# Tuning an antibody against ribonuclease VapC

The target was ribonuclease VapC from Betaproteobacteria: MIYLDTSFLTPLFREEATSAKVAAFLFRQTAGTLAVSKWTAVEFASLISRDVRMGALTSGQGRRLIAEFDSMVDASLVVLIPSGNDFDLAQEYVANFATQLRGPDALHLAVAHNNGVEFIATLDDGMLSAAKKLKVSARRVIR

The starting binder was an antibody Fv: VH: QVQLVQSGAEVKKPGASVKVSCKAFGYSFTVFILHWVRQAPGQGLEWVGWINLRRDDTNYAQKFQGRVTMTRDTSISTAYMELSRLRSDDTAVYYCARSLWFFLFVIIWGQGTMVTVSS VL: DIQMTQSPSSVSASVGDRVTIACRASESIDKFLNWYQQRPGKAPQLLIYAAKNLQSGVPSRFSGSGSGTDFTLTINSLQPEDFATYYCQQYLSERGTFGGGTKLEIK

Predicted structure:
């Protein structure tokens, strides 16, 4: 099971240079082997909310993107619900100050670790670096 | 709104080839995979294969390996399915169909193209 | 390959009836099942995805349930436009397979 952080999924909904490569990677995977958490949905909505506030999207466009994201998650992904133990571990990860983790990224790492995922797929260099220090498996999977 | 519009009906003799087109209107950058599915008269749905619209990548059902070729022309937003060495049991309606992200998760179907193979 | 078995192969019903259609997978497909409606002479259309989620624009009289190997499509208060053939389809694998279909006919 591969855990997808928000940075890896965003190119599917906001056209970026990585969009085609992310889609190609995901399309080759078996359904049921890809996971996100309920936290991922909050982070995606937060990104869209910022784009609306900044004038990059209309409110209508923003609502449609969130609905499309939710539909893709519901149709294609396993959704992990963060536990109290996941939050405790995320606090422990953030308290390791050498990692420079923020809470949102630490929660992804904690949920992934506690659910025994094969690795985290992420485009975030900060998460890749922190995962290495914490001995949590994370991969970019695309160039 | 994304729409898929297919080429018209075709009548072919056994041994010939047919090339069906599928044009996409209302482009979305999220459309990466196009499937081809066929349905013989009075029968169920049978997957033929898929083409990745963004890369040179295809996957064909074993039954069609060596007889089917799927191609694309991105300049006119059109995909093609060519089936060669036609037999009477290839008589079917051929649909193109758009998936979102994963495999045969089809949201939008073309109207279908009837291909009749008869002597 | 994952085999999909639908039952019944056909059903006759009247407007206003409740109809239930079954689909069984040869192995667990978790939630990764779609239901399609095909009216005569038309392309199939997605009704339900991931076993129980209604596609946009689908009337609430349609519902789906099940997970693993056993799935059902239910139509409450059948309408004239619901007379069609219904297909289940697994999408756990890239080589998704369809059920044999269930033809719903007016009595």
């Amino acid at each position: 099971m591969i855990y997808l952080d928000t940075s890896f999924l965003t190119p599917l909904f906001r056209e970026e240079a990585t969009s085609a490569k992310v889609a190609a990677f995901l399309f080759r995977q078996t359904a049921g082997t890809l996971a996100v958490s309920k936290w991922t949905a909050v982070e995606f909505a937060s990104l869209i909310s910022r784009d609306v506030r900044m004038g990059a999207l209309t409110s209508g466009q923003g609502r449609r993107l969130i609905a499309e994201f939710d539909s893709m998650v519901d149709a294609s992904l396993v959704v992990l619900i963060p536990s109290g133990n996941d939050f405790d571990l995320a606090q422990e990860y953030v308290a390791n100050f050498a990692t420079q983790l923020r809470g949102p990224d630490a929660l992804h790492l904690a949920v992934a670790h506690n659910n025994g995922v094969e690795f985290i797929a992420t485009l975030d260099d900060g998460m890749l670096s922190a995962a290495k220090k914490l001995k949590v498996s994370a991969r970019r999977v695309i160039r | 709104q994304v729409q898929l519009v297919q080429s018209g009906a075709e009548v072919k003799k056994p041994g010939a080839s047919v090339k069906v087109s599928c044009k996409a209107f209302g482009y979305s950058f999220t459309v990466f995979i196009l499937h081809w599915v066929r349905q013989a008269p009075g029968q169920g749905l049978e997957w033929v294969g898929w083409i990745n619209l963004r890369r040179d990548d295809t996957n064909y059902a074993q039954k069609f390996q060596g007889r089917v070729t799927m191609t694309r022309d991105t300049s006119i937003s059109t995909a093609y399915m060519e089936l060669s060495r036609l037999r009477s049991d290839d008589t079917a309606v051929y649909y193109c169909a758009r998936s979102l992200w994963f495999f045969l998760f089809v949201i939008i179907w073309g109207q279908g193209t009837m291909v009749t193979v008869s002597s | 390959d994952i085999q999909m078995t639908q039952s019944p192969s056909s059903v006759s019903a009247s407007v206003g009836d409740r109809v239930t259609i079954a689909c069984r997978a040869s192995e667990s497909i978790d939630k990764f099942l779609n239901w399609y409606q095909q009216r005569p002479g038309k392309a199939p259309q997605l009704l339900i995805y991931a076993a129980k989620n209604l596609q946009s624009g689908v009337p609430s009289r349609f519902s789906g349930s099940g997970s693993g190997t056993d799935f059902t499509l239910t139509i409450n208060s059948l309408q004239p436009e619901d007379f069609a053939t219904y297909y289940c389809q697994q999408y756990l694998s890239e080589r998704g397979t369809f059920g044999g279909g269930t033809k719903l006919e007016i009595k």

The site was largely helical, with a hydrophobic patch including target L12, L26, F27 and M72, charged residues including E15, K21, R28 and D74, and a loop from Q29 to G32.

Every structure and binding outcome here was computed, not measured. A script chose the changes, applying each step to the current lead. Binder residues are labelled heavy or light, and all others belong to the target. Numbering is sequential along each chain, not an antibody scheme.

## Step 1: heavy D57W, light F32V

Heavy D57 formed a salt bridge with target R28, while light F32 rested against A31, G32, A75 and S76. Changing them to tryptophan and valine ranked far worse, and the starting design stayed. The variant could not be placed reliably, so the loss of a charge pair and a broad ring was only a plausible explanation.

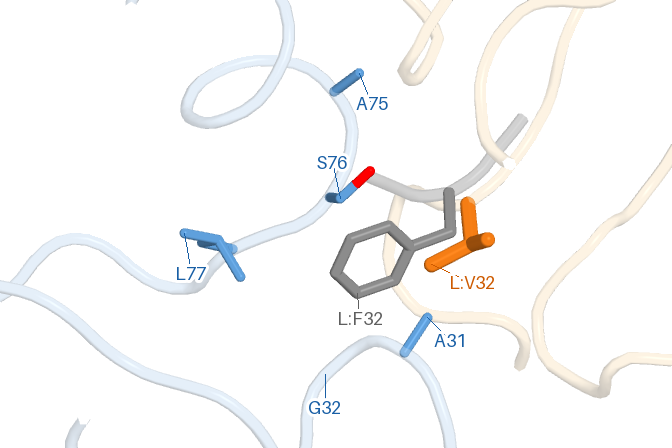
Light F32V overlaid on the earlier pose, with the old side chain gray, the new one orange, and target residues including A31, G32, A75 and S76 blue. Throughout, dashed lines are the polar contacts of just the one model drawn; the description keeps to bonds found in a majority of the models.

## Step 2: heavy R54D, light F32Y

Heavy R54, which had no lasting target contact, became aspartate, and the light F32 ring gained a hydroxyl. The pair came out ahead in the prediction and was kept. Light Y32 had the same neighbours as before, and heavy D54 found no partner, so the contacts left the gain unexplained.

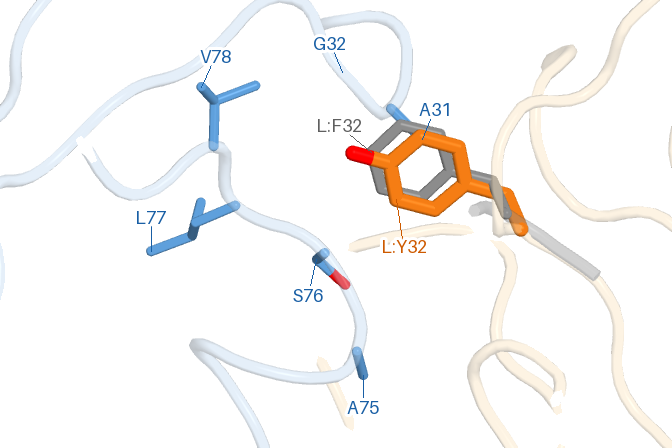
Light F32Y beside target A31, G32, A75 and S76.

## Step 3: heavy I33P, light E94Q

Proline replaced heavy I33, which lay against target F27, and glutamine replaced the unengaged light E94. Computed binding went up, making this the current lead. Heavy P33 still met F27, while light Q94 leaned on R28 and hydrogen-bonded to its backbone. That bond may have helped, as may a new one between heavy S28 and target E15.

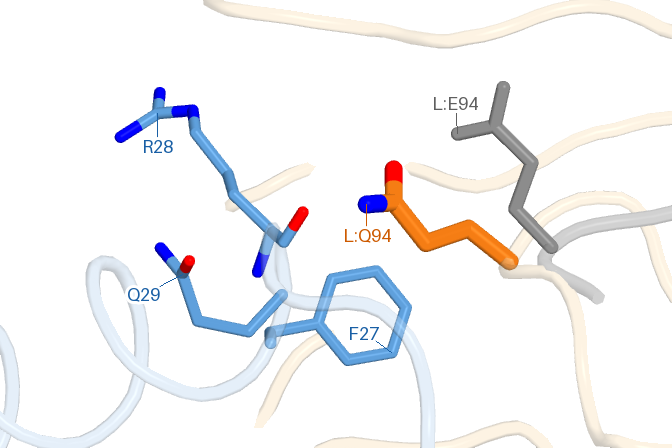
Light E94Q with target F27, R28 and Q29.

## Step 4: heavy P33A, light Y32F

Heavy P33, on target F27, became alanine. Light Y32, by now hydrogen-bonded to the G32 backbone, reverted to phenylalanine. This scored below the current lead and was dropped. Both positions kept their packing, but the hydroxyl's bond vanished and heavy R55 sat near the similarly positive R28. Either could have been costly.

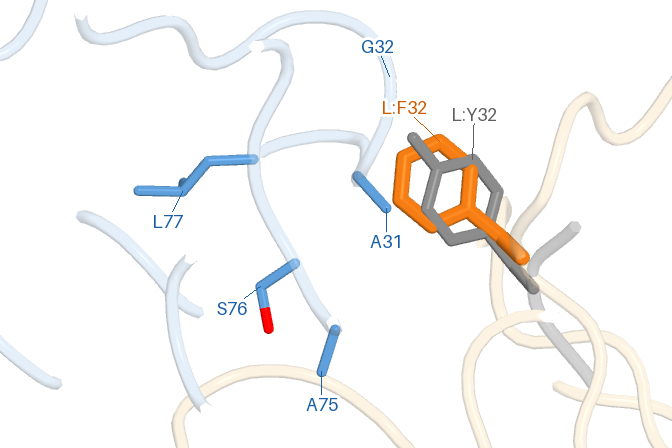
Light Y32F near target A31, G32 and S76.

## Step 5: heavy S28N, N52I and F102I

Heavy S28 hydrogen-bonded to target E15, heavy N52 grazed A24, and heavy F102 sat among L12, L26, F27, L34, M72 and S76. With asparagine at the first position and isoleucine at the others, the design ranked better and took the lead. Heavy N28 kept the bond and added packing, heavy I52 covered A24, F27 and R28, and heavy I102 stayed in the hydrophobic patch. Broader nonpolar contact probably helped, though no change was tested alone.

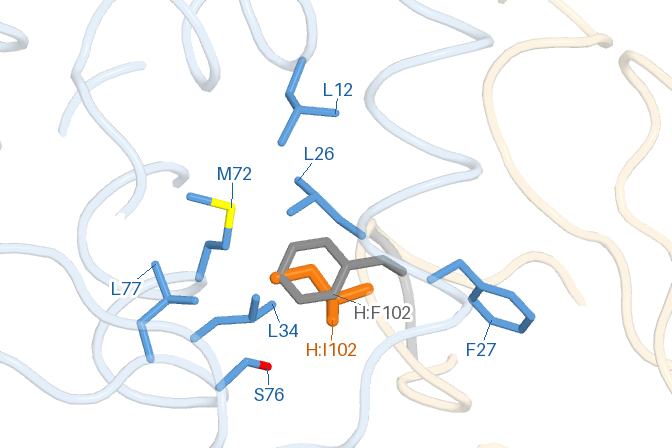
Heavy F102I among target L12, L26, L34, M72 and S76.

## Step 6: heavy N28G, light Y91H

Glycine replaced heavy N28, the partner of target E15, and histidine replaced light Y91, which hydrogen-bonded to the A75 backbone. The variant fell behind in the prediction and was set aside. Heavy G28 only brushed E15, and light H91 only brushed A31, suggesting that one or both lost bonds mattered.

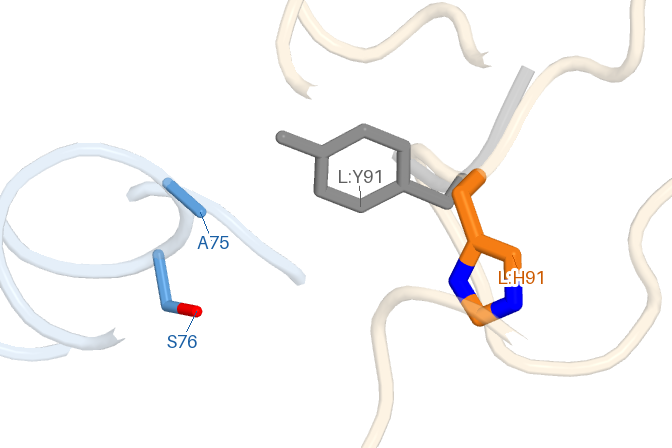
Light Y91H with target A75 and S76.

## Step 7: heavy R55D, light N53S

Heavy R55, pressed against the like charge of target R28, became aspartate. Light N53, in faint contact with D74, became serine. Together they scored above the current lead and were carried forward. Heavy D55 formed a salt bridge with R28, light S53 hydrogen-bonded to D74, and heavy D54 now paired with K21. Turning repulsion into attraction was likely part of the gain.

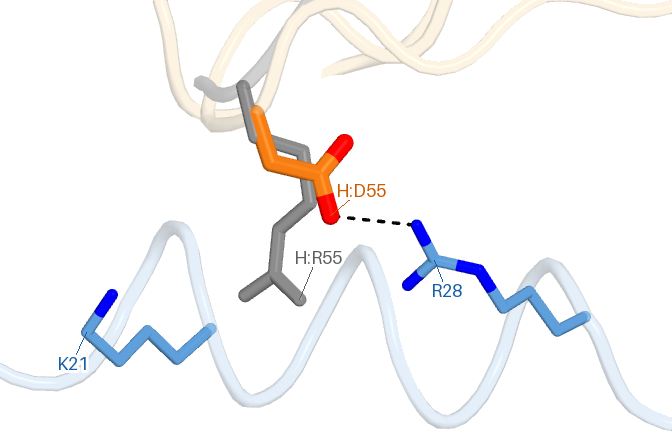
Heavy R55D with target K21 and R28.

## Step 8: heavy F32H and L53P

Heavy F32 scarcely reached target L12, and heavy L53 had no regular partner. Substituting histidine and proline left computed binding about level, so the current lead stood. Neither new residue engaged the target, which fitted a minor role for both positions.

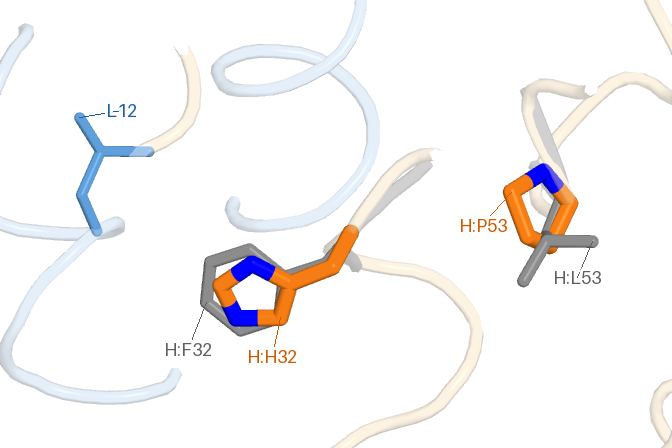
Heavy F32H and L53P, shown with target L12.

## Step 9: heavy D56G and L104P

Heavy D56, with no consistent contact, became glycine, and heavy L104, at the edge of target F27, became proline. The ranking hardly moved, and neither was adopted. Heavy G56 stayed unengaged and heavy P104 still skimmed F27, so there was apparently little to lose.

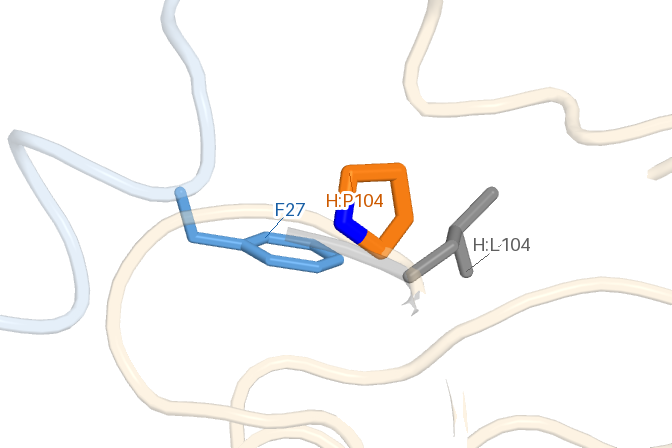
Heavy L104P near target F27.

## Step 10: heavy W50K, I102V and F103S

Heavy W50 lay on target F27, heavy I102 on L12 and L26, and heavy F103 on S76. Changing them to lysine, valine and serine was expected to hurt, and the set was discarded. Heavy K50 and S103 made only glancing contacts, while heavy V102 reached L26 and S76 but not L12. Thinner hydrophobic packing was the probable cost.

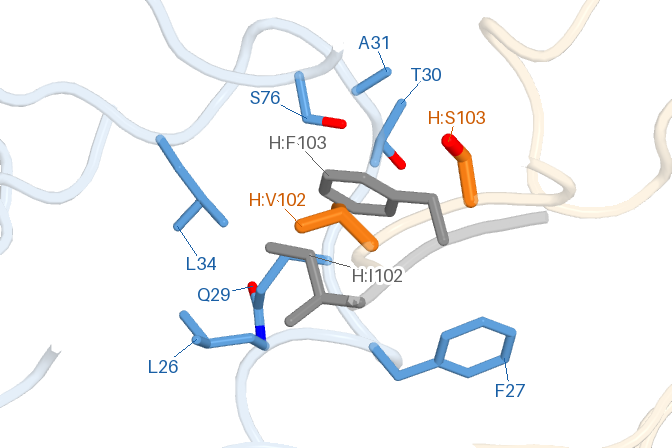
Heavy I102V and F103S with target L26, F27, L34 and S76.

## Step 11: heavy V31Y, light Y49I

Heavy V31, against target S19 and A20, grew to tyrosine. Light Y49, a framework residue that hydrogen-bonded to S71 and covered D74 and A75, became isoleucine. Computed binding went down, and the current lead held. Heavy Y31 added a bond to E15, but light I49 retained only A75. The light-chain losses may have outweighed any gain.

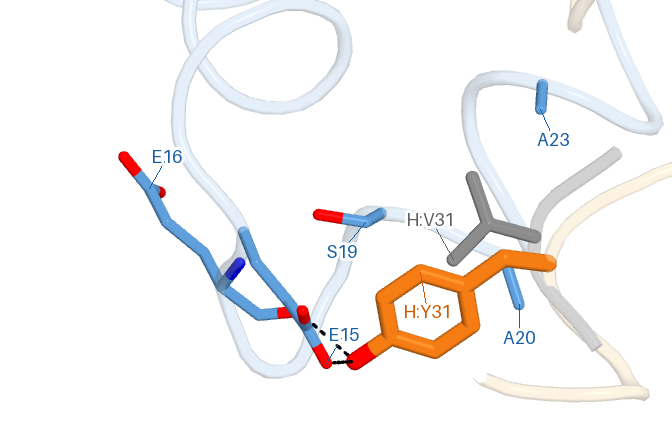
Heavy V31Y beside target E15, S19 and A20.

## Step 12: heavy D55L and F103Y, light S53D

Heavy D55 paired with target R28, heavy F103 touched S76, and light S53 bonded to D74. With leucine, tyrosine and aspartate in their places, the design ranked worse and was dropped. Heavy Y103 spread onto Q29, T30 and A31, but heavy L55 could not form a salt bridge, heavy D54 lost K21, and light D53 faced the negative D74. Poorer charge matching seemed to override the extra packing.

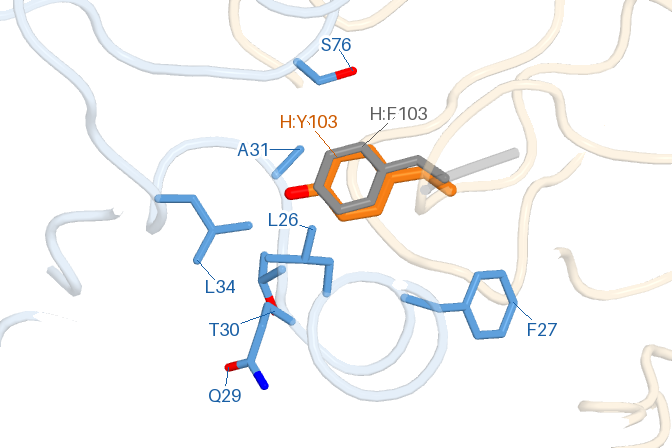
Heavy F103Y with target Q29, T30, A31 and S76.

## Step 13: heavy I52P and I102V

Proline replaced heavy I52, which covered target F27 and R28, and valine replaced heavy I102, on L12 and L26. The pair came out behind in the prediction and was not kept. Heavy P52 merely grazed R28, heavy V102 settled on S76, and heavy D54 lost its bridge to K21. The shorter side chains probably filled the hydrophobic surface less well.

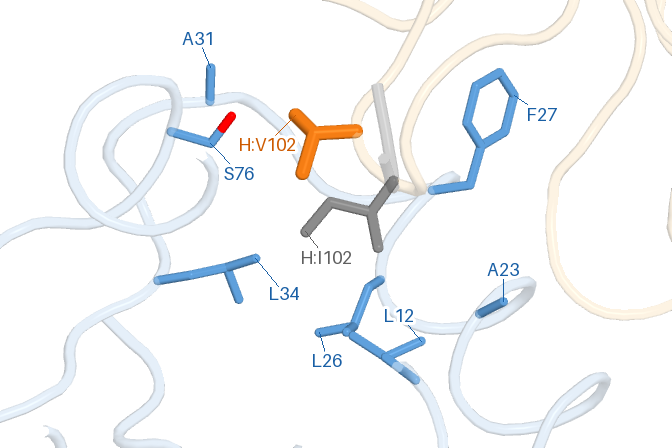
Heavy I102V among target L12, L26, F27 and S76.

## Step 14: heavy P33R and D55Q

Heavy P33, beside target F27, became arginine, and heavy D55, paired with R28, became glutamine. This scored below the current lead, which stayed. Heavy R33 hydrogen-bonded to the F27 backbone and heavy Q55 to R28, but heavy H35 and W50 came off F27, and the salt bridges from heavy positions 54 and 55 disappeared. The bulky arginine may have crowded its neighbours while glutamine weakened the charge attraction.

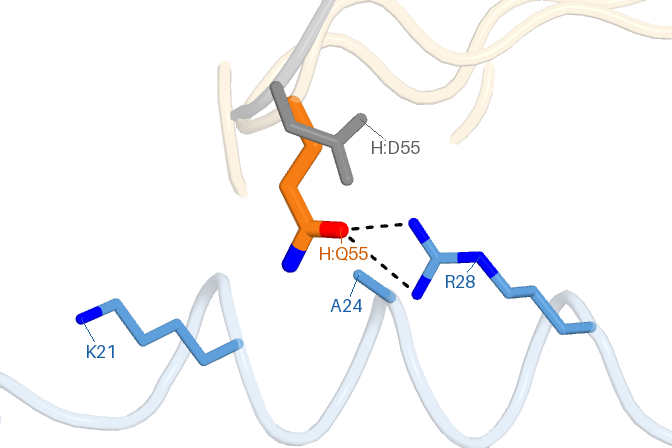
Heavy D55Q with target K21, A24 and R28.

## Step 15: heavy P33A and L104G

Heavy P33 rested on target F27, which heavy L104 only skimmed. Trimming them to alanine and glycine made little difference to the prediction, and the current lead remained. Heavy A33 still met F27, while heavy G104 lost touch. The apparent tolerance for alanine hinted that light Y32F had been the costlier change in step 4.

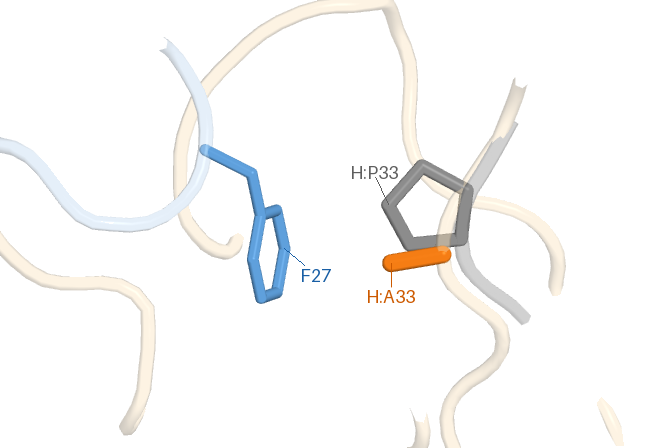
Heavy P33A beside target F27.

## Step 16: heavy F105M, light Y32N

Methionine replaced heavy F105, on target A75. Asparagine replaced light Y32, which covered A31, G32 and S76 and bonded to the G32 backbone. The variant ranked worse and was set aside. Heavy M105 kept A75, but light N32 made only faint contacts, making the lost tyrosine the likelier cause.

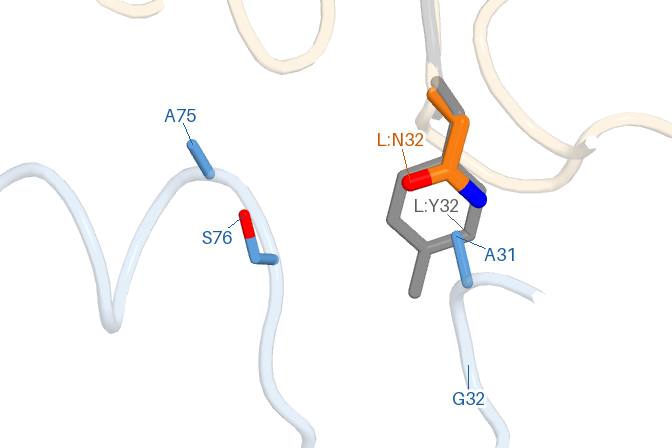
Light Y32N with target A31, G32, A75 and S76.

## The final design

The best design came from step 7 and ranked far better than the start, with a confidently predicted interface. It carried heavy S28N, I33P, N52I, R54D, R55D and F102I, plus light F32Y, N53S and E94Q.

Its sequence was: VH: QVQLVQSGAEVKKPGASVKVSCKAFGYNFTVFPLHWVRQAPGQGLEWVGWIILDDDDTNYAQKFQGRVTMTRDTSISTAYMELSRLRSDDTAVYYCARSLWIFLFVIIWGQGTMVTVSS VL: DIQMTQSPSSVSASVGDRVTIACRASESIDKYLNWYQQRPGKAPQLLIYAAKSLQSGVPSRFSGSGSGTDFTLTINSLQPEDFATYYCQQYLSQRGTFGGGTKLEIK

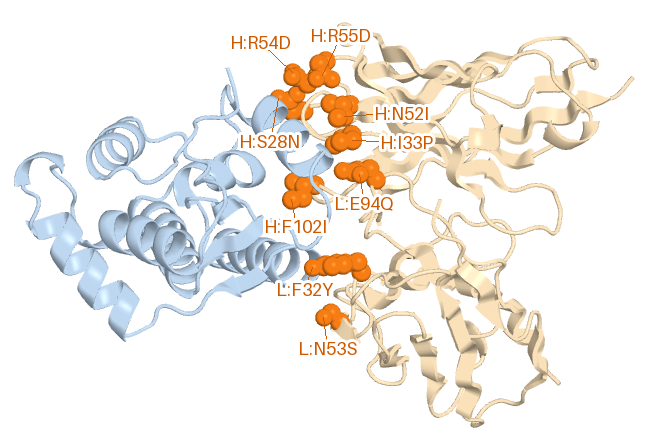
The final complex, with the target pale blue, the binder pale orange and side chains that differ from the start as orange spheres.

## What VapC wanted from a binder

The predictions favored a well-filled hydrophobic centre: compact heavy P33 with the larger heavy W50 and I52 around target F27, and heavy I102 reaching L12 and L26. Heavy W101, never varied, covered F13 and M72.

Around that centre they favored matched charges and hydrogen bonds. Aspartates at heavy 54, 55 and 57 met target K21 and R28, while neutral, polar heavy N28 and light S53 met E15 and D74. Tyrosines at light 32, 49 and 91 bonded to G32, S71 and A75, respectively. Heavy 32, 53, 56 and 104 looked tolerant of change.

Because changes always came in groups, each preference was an inference. Still, the predictions argued against placing like charges beside target R28 or D74, removing the acids facing R28, replacing those light-chain tyrosines, putting arginine at heavy 33, or shortening the isoleucines at heavy 52 and 102.